# Editing a minibinder against a putative microplusin from Ixodes

Target, the putative microplusin: MKALLFTMTALLLCYSSVSLDYCELEYPDLHKWAVCVGLHSSVNLRTRILEVGKTLSCRNFLCTFGKFCLEGSPDMVLPVHFTAERIAELVTLWKECNLGN

Starting design, a 93-residue minibinder: GAFEKIFEIIKAIKKLTLKEMYNKIKEVLWEEFKDDVKNLEDFKEFVFQVASALGLAYLEAEAKGLSEEEIKKKLRKIYEAKEKAYRELLASQ

The predicted pose of the binder on its target:
């Protein structure tokens, strides 16, 4: 009973982490997601992504998110640069930007 | 040369993550530049700029329906500009 519950809980937590892991996208899908974030993000989020991108010498969001992938996994890197509210918006955009098969 | 190997990597872009593409290109460029590298972070930035610029240019050119020969010529020019900028950086140090 308890072992099965822990196993199912661990799988759900792993699945949730992977659902935000844009670094595991193939390059064309990462590009599509970065473009979608640029088109649909709030001014608050977009402005912050641009601020961070400037410090990374990036001219577009694909560059910025790509460099995050070189820093580490999204769950470790995103909190360094973004508030919880901004991360929640990125999670929403991950779900909404139709990163299909 | 280095560009030809990089172009073969870029042609596989639809099956690679950004990290995989970066690492494969880094291996090629390390062999070309390892005796000249003076600052590892500058070298990594050069590799990233090559990967990013060529990856985007490839996807855009493919979407426009350019032939592989046309794409290769376009990407070679971009690579040569990035390589020239990096060699100028090395020479300034």
């Amino acid at each position: 009973m308890k072992a099965l519950l822990f196993t199912m809980t661990a799988l759900l937590l792993c699945y949730s982490s992977v659902s935000l892991d844009y670094c595991e996208l193939e390059y064309p899908d990462l590009h599509k997601w970065a473009v979608c974030v640029g088109l649909h993000s709030s001014v608050n989020l977009r402005t912050r992504i641009l601020e961070v991108g400037k410090t990374l010498s990036c001219r577009n969001f694909l560059c910025t998110f790509g460099k995050f992938c070189l820093e580490g996994s999204p769950d470790m890197v995103l909190p360094v640069h973004f508030t919880a509210e901004r991360i929640a918006e990125l999670v929403t955009l991950w779900k909404e930007c139709n990163l299909g098969n | 040369g280095a560009f030809e190997k990089i172009f073969e990597i870029i042609k596989a872009i639809k099956k690679l993550t950004l990290k995989e593409m970066y690492n494969k290109i880094k291996e090629v460029l390390w062999e070309e530049f390892k005796d000249d590298v003076k600052n590892l972070e500058d070298f990594k930035e050069f590799v990233f700029q090559v990967a990013s610029a060529l990856g985007l240019a490839y996807l855009e050119a493919e979407a426009k329906g350019l032939s592989e020969e046309e794409i290769k010529k376009k990407l070679r020019k971009i690579y040569e500009a990035k390589e020239k900028a990096y060699r100028e950086l090395l020479a300034s140090q």

The site was largely helical, with target Tyr27, Pro28, Leu30 and His31 on one side and Leu62, Cys63, Gly66, Lys67 and Leu70 on the other. The binder covered it with helices 2 and 3 and the loop preceding helix 2. All structures and binding effects described here were computed, not measured.

## Trial 1: E45D + F48I

E45D + F48I was predicted to bind far worse than the starting design. On binder helix 3, Glu45 had formed a salt bridge with target Lys67, while Phe48 lay against Cys63, Gly66, Lys67 and Leu70. The variant had no reliable placement; shortening the acid and removing the flat ring could each have contributed.

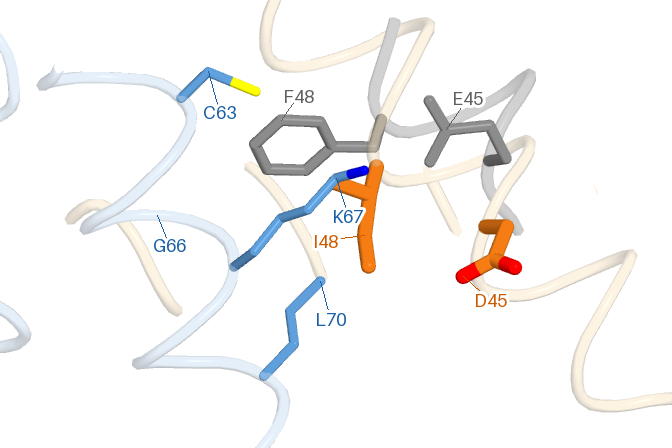
E45D and F48I, old side chains gray and new ones orange, with target Cys63, Gly66, Lys67 and Leu70 in blue. Each close-up shows one of several predicted models, with close polar atoms joined by dashes; some don't hold up in repeat predictions, and the text doesn't count them.

## Trial 2: L18I + F48L

With L18I + F48L, predicted binding was far worse and the pose uncertain. Leu18, on binder helix 2, had touched target Tyr27, Leu30 and Gly66. Both replacements were hydrophobic, suggesting that shape mattered too: leucine cannot lay a flat face over Gly66 as phenylalanine can.

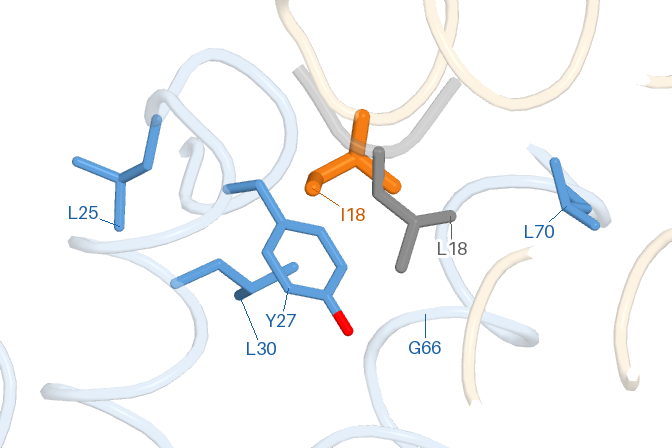
L18I, overlaid on the starting pose, with target Tyr27, Leu30 and Gly66.

## Trial 3: K19F + F48T

The K19F + F48T variant was expected to bind far worse, and no dependable complex emerged. Lys19, on binder helix 2, had only grazed target Cys69 and Leu70. A new ring at that margin apparently could not compensate for shrinking the central Phe48 to a polar threonine.

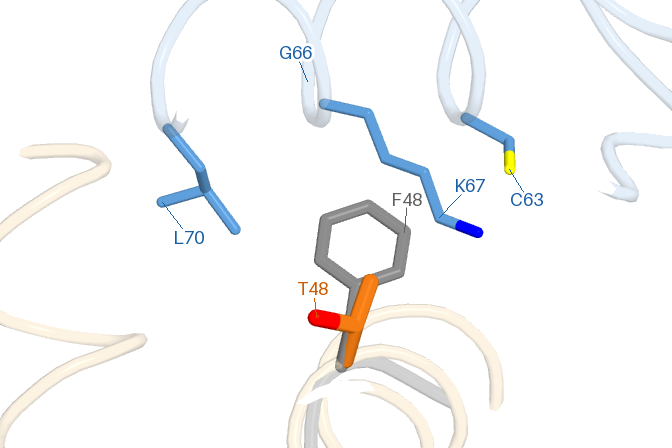
F48T, overlaid on the starting pose, with target Cys63, Gly66, Lys67 and Leu70.

## Trial 4: G55F + L56F

G55F + L56F made predicted binding far worse. On binder helix 3, Gly55 had skimmed target Tyr27, and Leu56 had rested against His31 and Leu62. Two adjacent rings may have crowded this close approach, though the pose was too uncertain to tell.

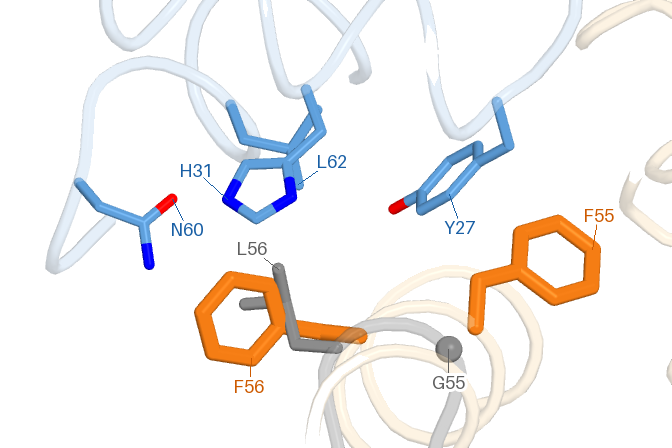
G55F and L56F with target Tyr27, His31, Asn60 and Leu62.

## Trial 5: I13Q + S52D

I13Q + S52D was predicted to bind better and became the parent sequence. In the binder loop, Gln13 kept isoleucine's contact with target Tyr27 and also reached Pro28, perhaps through its greater length. On helix 3, Ser52's backbone hydrogen bond to Tyr27 disappeared, and Asp52 only brushed Tyr27, Leu62 and Cys63. Binder Lys14 and Leu56 lost packing against Pro28 and Leu62, respectively, so the contacts did not readily explain the gain.

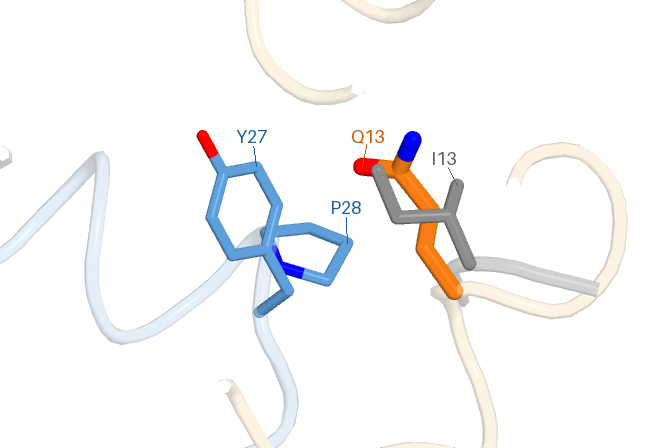
I13Q with target Tyr27 and Pro28.

## Trial 6: K14F + E45D

Against the new parent sequence, K14F + E45D was predicted to bind far worse, with no trustworthy pose. Binder loop residue Lys14 had sat at the fringe of target Glu26 and Pro28. Removing its charge near an acid may have hurt, as may shortening binder Glu45's reach toward target Lys67.

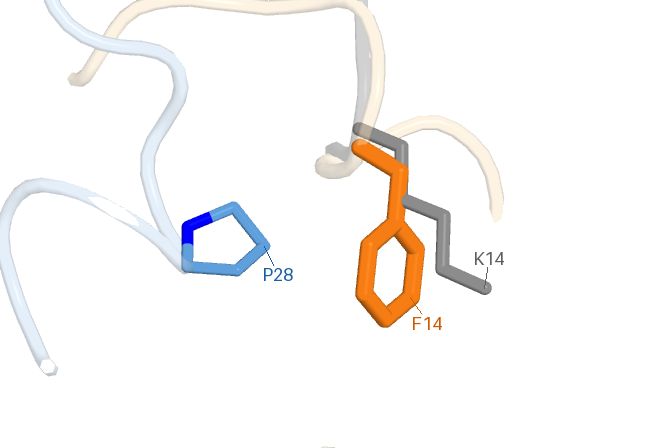
K14F beside target Pro28.

## Trial 7: L18I + F48M

Modelled binding was far worse for L18I + F48M, and the binder's placement was unresolved. Both original side chains had converged on target Gly66. Methionine approaches phenylalanine in length, but its flexible chain probably covered that exposed stretch of helix poorly.

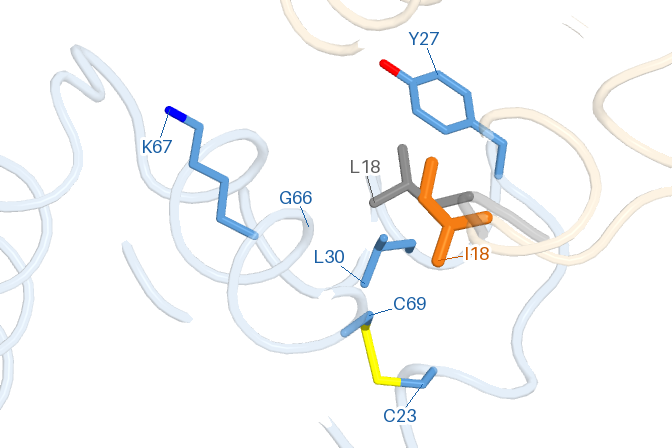
L18I, overlaid on the parent pose, with target Tyr27, Leu30, Gly66 and Cys69.

## Trial 8: Y22W + G55M

Y22W + G55M was expected to bind far worse and yielded no credible complex. Tyr22, on binder helix 2, had leaned on target Leu70. Both edits added bulk, and methionine may have found no room where binder Gly55 passed target Tyr27.

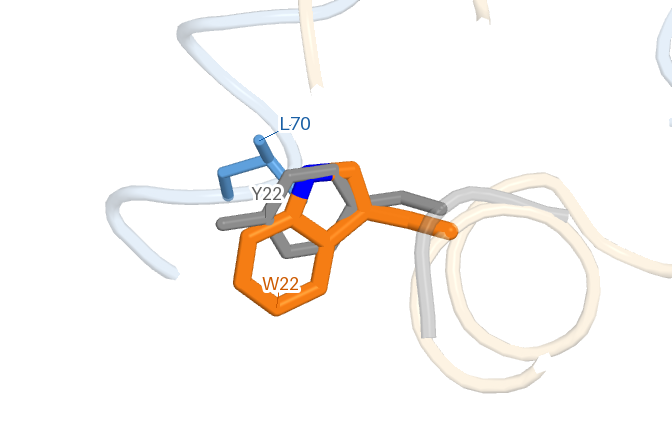
Y22W, overlaid on the parent pose, beside target Leu70.

## Trial 9: T17K + G55F

For T17K + G55F, the prediction was far worse binding, without a settled pose. Binder loop residue Thr17 had contacted target Glu24, a plausible partner for lysine. Any attraction was perhaps outweighed by another large side chain at binder position 55.

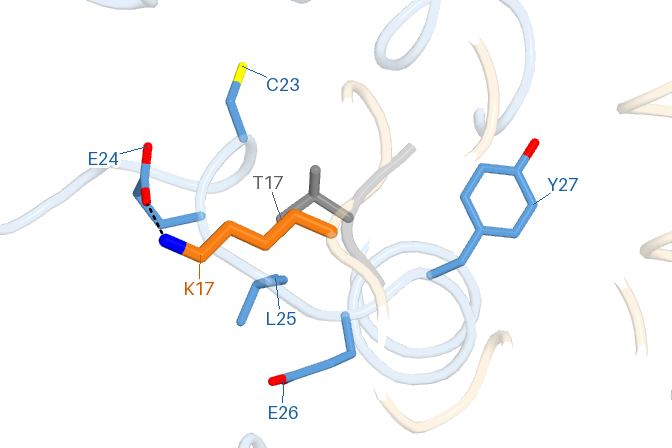
T17K with target Cys23 through Tyr27.

## Trial 10: F48E + D52W

F48E + D52W was predicted to bind far worse and could not be placed reliably. Glutamate might have paired with target Lys67, but it put a charge where binder Phe48 had covered a largely nonpolar surface. Tryptophan may also have overfilled binder Asp52's space beside target Tyr27, Leu62 and Cys63.

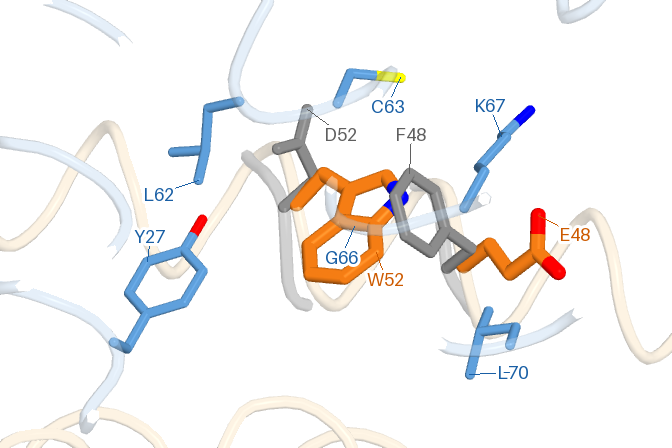
F48E and D52W with target Tyr27, Leu62, Cys63, Gly66, Lys67 and Leu70.

## Trial 11: Y22L + L56K

Computed binding became far worse with Y22L + L56K, leaving the pose in doubt. In the parent sequence, binder Tyr22 met target Leu70, and binder Leu56 made a backbone hydrogen bond to target Tyr27. Leucine kept position 22 hydrophobic, so lysine's charge near target His31 and Leu62 seemed the likelier problem.

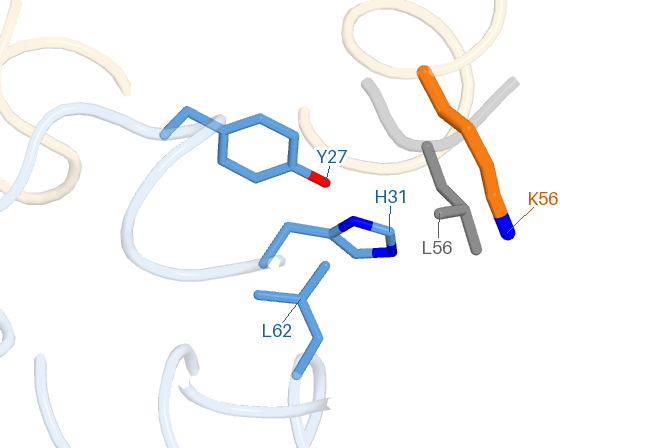
L56K with target Tyr27, His31 and Leu62.

## Trial 12: K14Y + M21F

K14Y + M21F was modelled to bind far worse, with no convincing placement. Binder Lys14 had been peripheral, whereas Met21, on helix 2, pressed against target Tyr27. A rigid ring may not have fitted where methionine could bend.

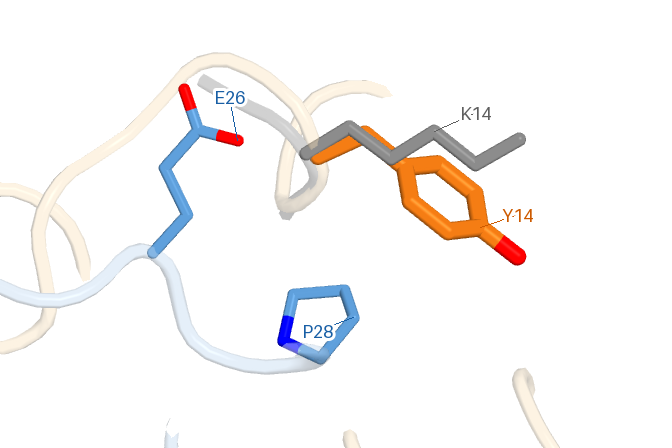
K14Y with target Glu26 and Pro28.

## Trial 13: L16H + M21W

The pair L16H + M21W gave far worse predicted binding and an undetermined pose. Binder Leu16 had shared a backbone-to-backbone hydrogen bond with target Tyr27. Histidine could make the same bond but may have reshaped the loop, while tryptophan may have been too large to replace binder Met21 against that tyrosine.

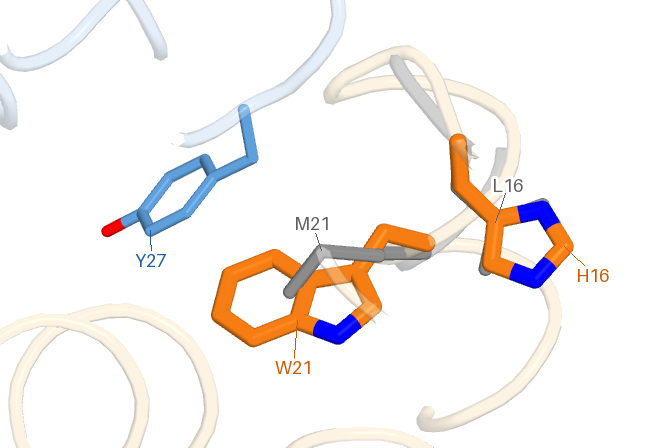
L16H and M21W around target Tyr27.

## Trial 14: Q49R + A51L

With Q49R + A51L, the design was predicted to bind better, and both edits entered the parent sequence. On binder helix 3, Gln49 had scarcely reached target Ser57 and Lys67. The longer Arg49 packed against Ser57 and hydrogen-bonded to the backbone of target Leu56 and Ser57, despite Lys67's nearby positive charge.

Binder Leu51, like the alanine, only grazed target Tyr27. Binder Lys19 lost its packing on Leu70, and binder Leu56 its hydrogen bond to Tyr27. Arginine's new bonds offered a plausible explanation, but the edits were not tested separately.

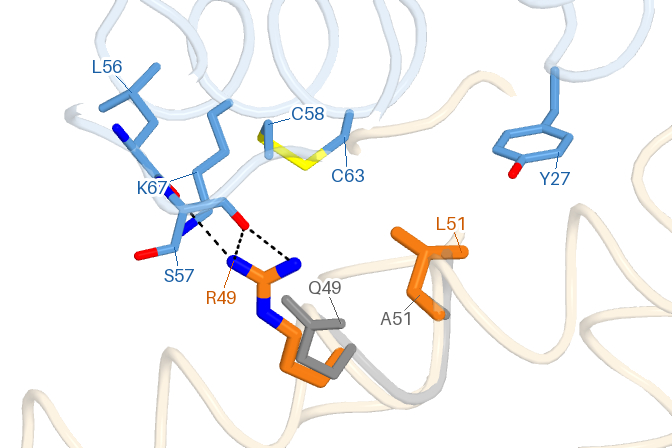
Q49R and A51L with target Tyr27, Leu56, Ser57 and Lys67.

## Trial 15: L18I + F48Y

L18I + F48Y was predicted to bind about as well as the parent sequence and was not kept. Binder Tyr48 retained phenylalanine's packing and added hydrogen bonds to the backbone of target Cys63 and Lys67. Binder Ile18 exchanged target Leu70 for Cys69, and binder Leu51 settled against Tyr27. Tolerance of L18I here suggested that losing the ring had been the trouble in trials 2 and 7.

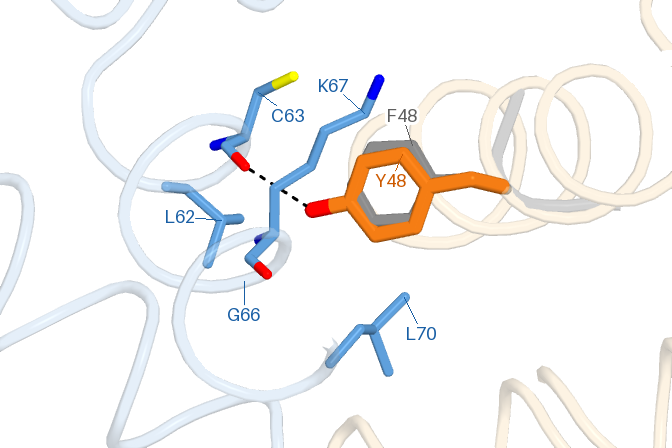
F48Y with target Cys63, Gly66, Lys67 and Leu70.

## Trial 16: K19R + R49N

K19R + R49N left predicted binding essentially unchanged, so the parent sequence stood. Binder Arg19 formed a salt bridge with target Glu24, packed against Cys23 and Cys69, and hydrogen-bonded to the backbone of Cys69 and Gly72. The shorter binder Asn49 held no steady contact, so gains and losses may have cancelled.

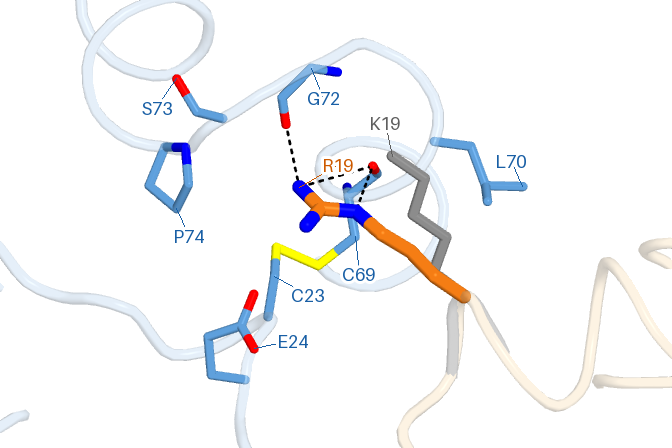
K19R with target Cys23, Glu24, Cys69 and Gly72.

## Trial 17: Q13M + Y22V

Expected binding was about the same with Q13M + Y22V, which was not carried forward. Binder Met13 still met target Tyr27 and Pro28, and binder Val22 still reached Leu70, suggesting that neither the amide nor the ring was essential. Binder Leu51 gained packing on Tyr27, while binder Leu59 lost it on Pro28.

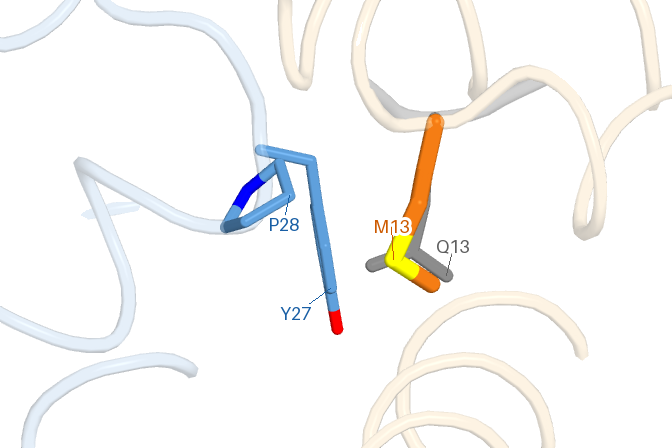
Q13M with target Tyr27 and Pro28.

## The final design and what the target wants

The best design carried I13Q + Q49R + A51L + S52D and was predicted to bind far better than the start, with a confidently modelled interface.

Final sequence: GAFEKIFEIIKAQKKLTLKEMYNKIKEVLWEEFKDDVKNLEDFKEFVFRVLDALGLAYLEAEAKGLSEEEIKKKLRKIYEAKEKAYRELLASQ

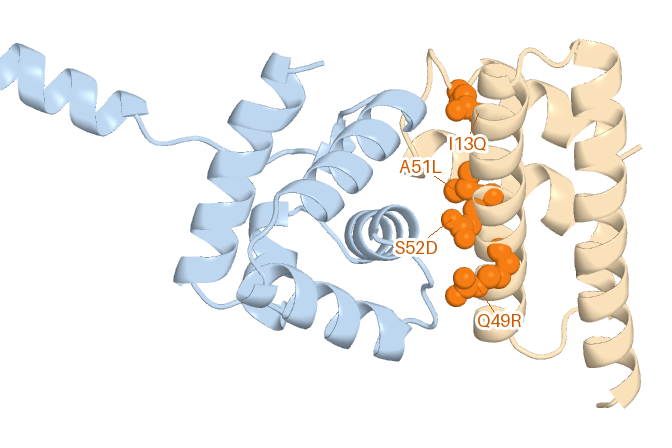
The final complex, target pale blue and binder pale orange, with side chains changed from the start as orange spheres.

The predictions favored an aromatic ring, phenylalanine or tyrosine, at binder position 48 over target Cys63, Gly66, Lys67 and Leu70, with binder Glu45 reaching Lys67. Around target Tyr27, they favored the binder's aliphatic Leu18, Met21 and Leu59, the backbone bond from Leu16, and glutamine or methionine at 13. Arginine at binder position 49 appeared useful for reaching target backbone. Binder Leu51 and Asp52, the latter finally resting on target Cys63, belonged to improving pairs, but their separate contributions were unknown.

The binder changes to avoid were nonaromatic residues at 48, aspartate at 45, bulk at 55, rings at 14 or 21, and phenylalanine or lysine at 56. Each appeared only alongside another edit, so these cautions rest on recurring patterns in the predictions.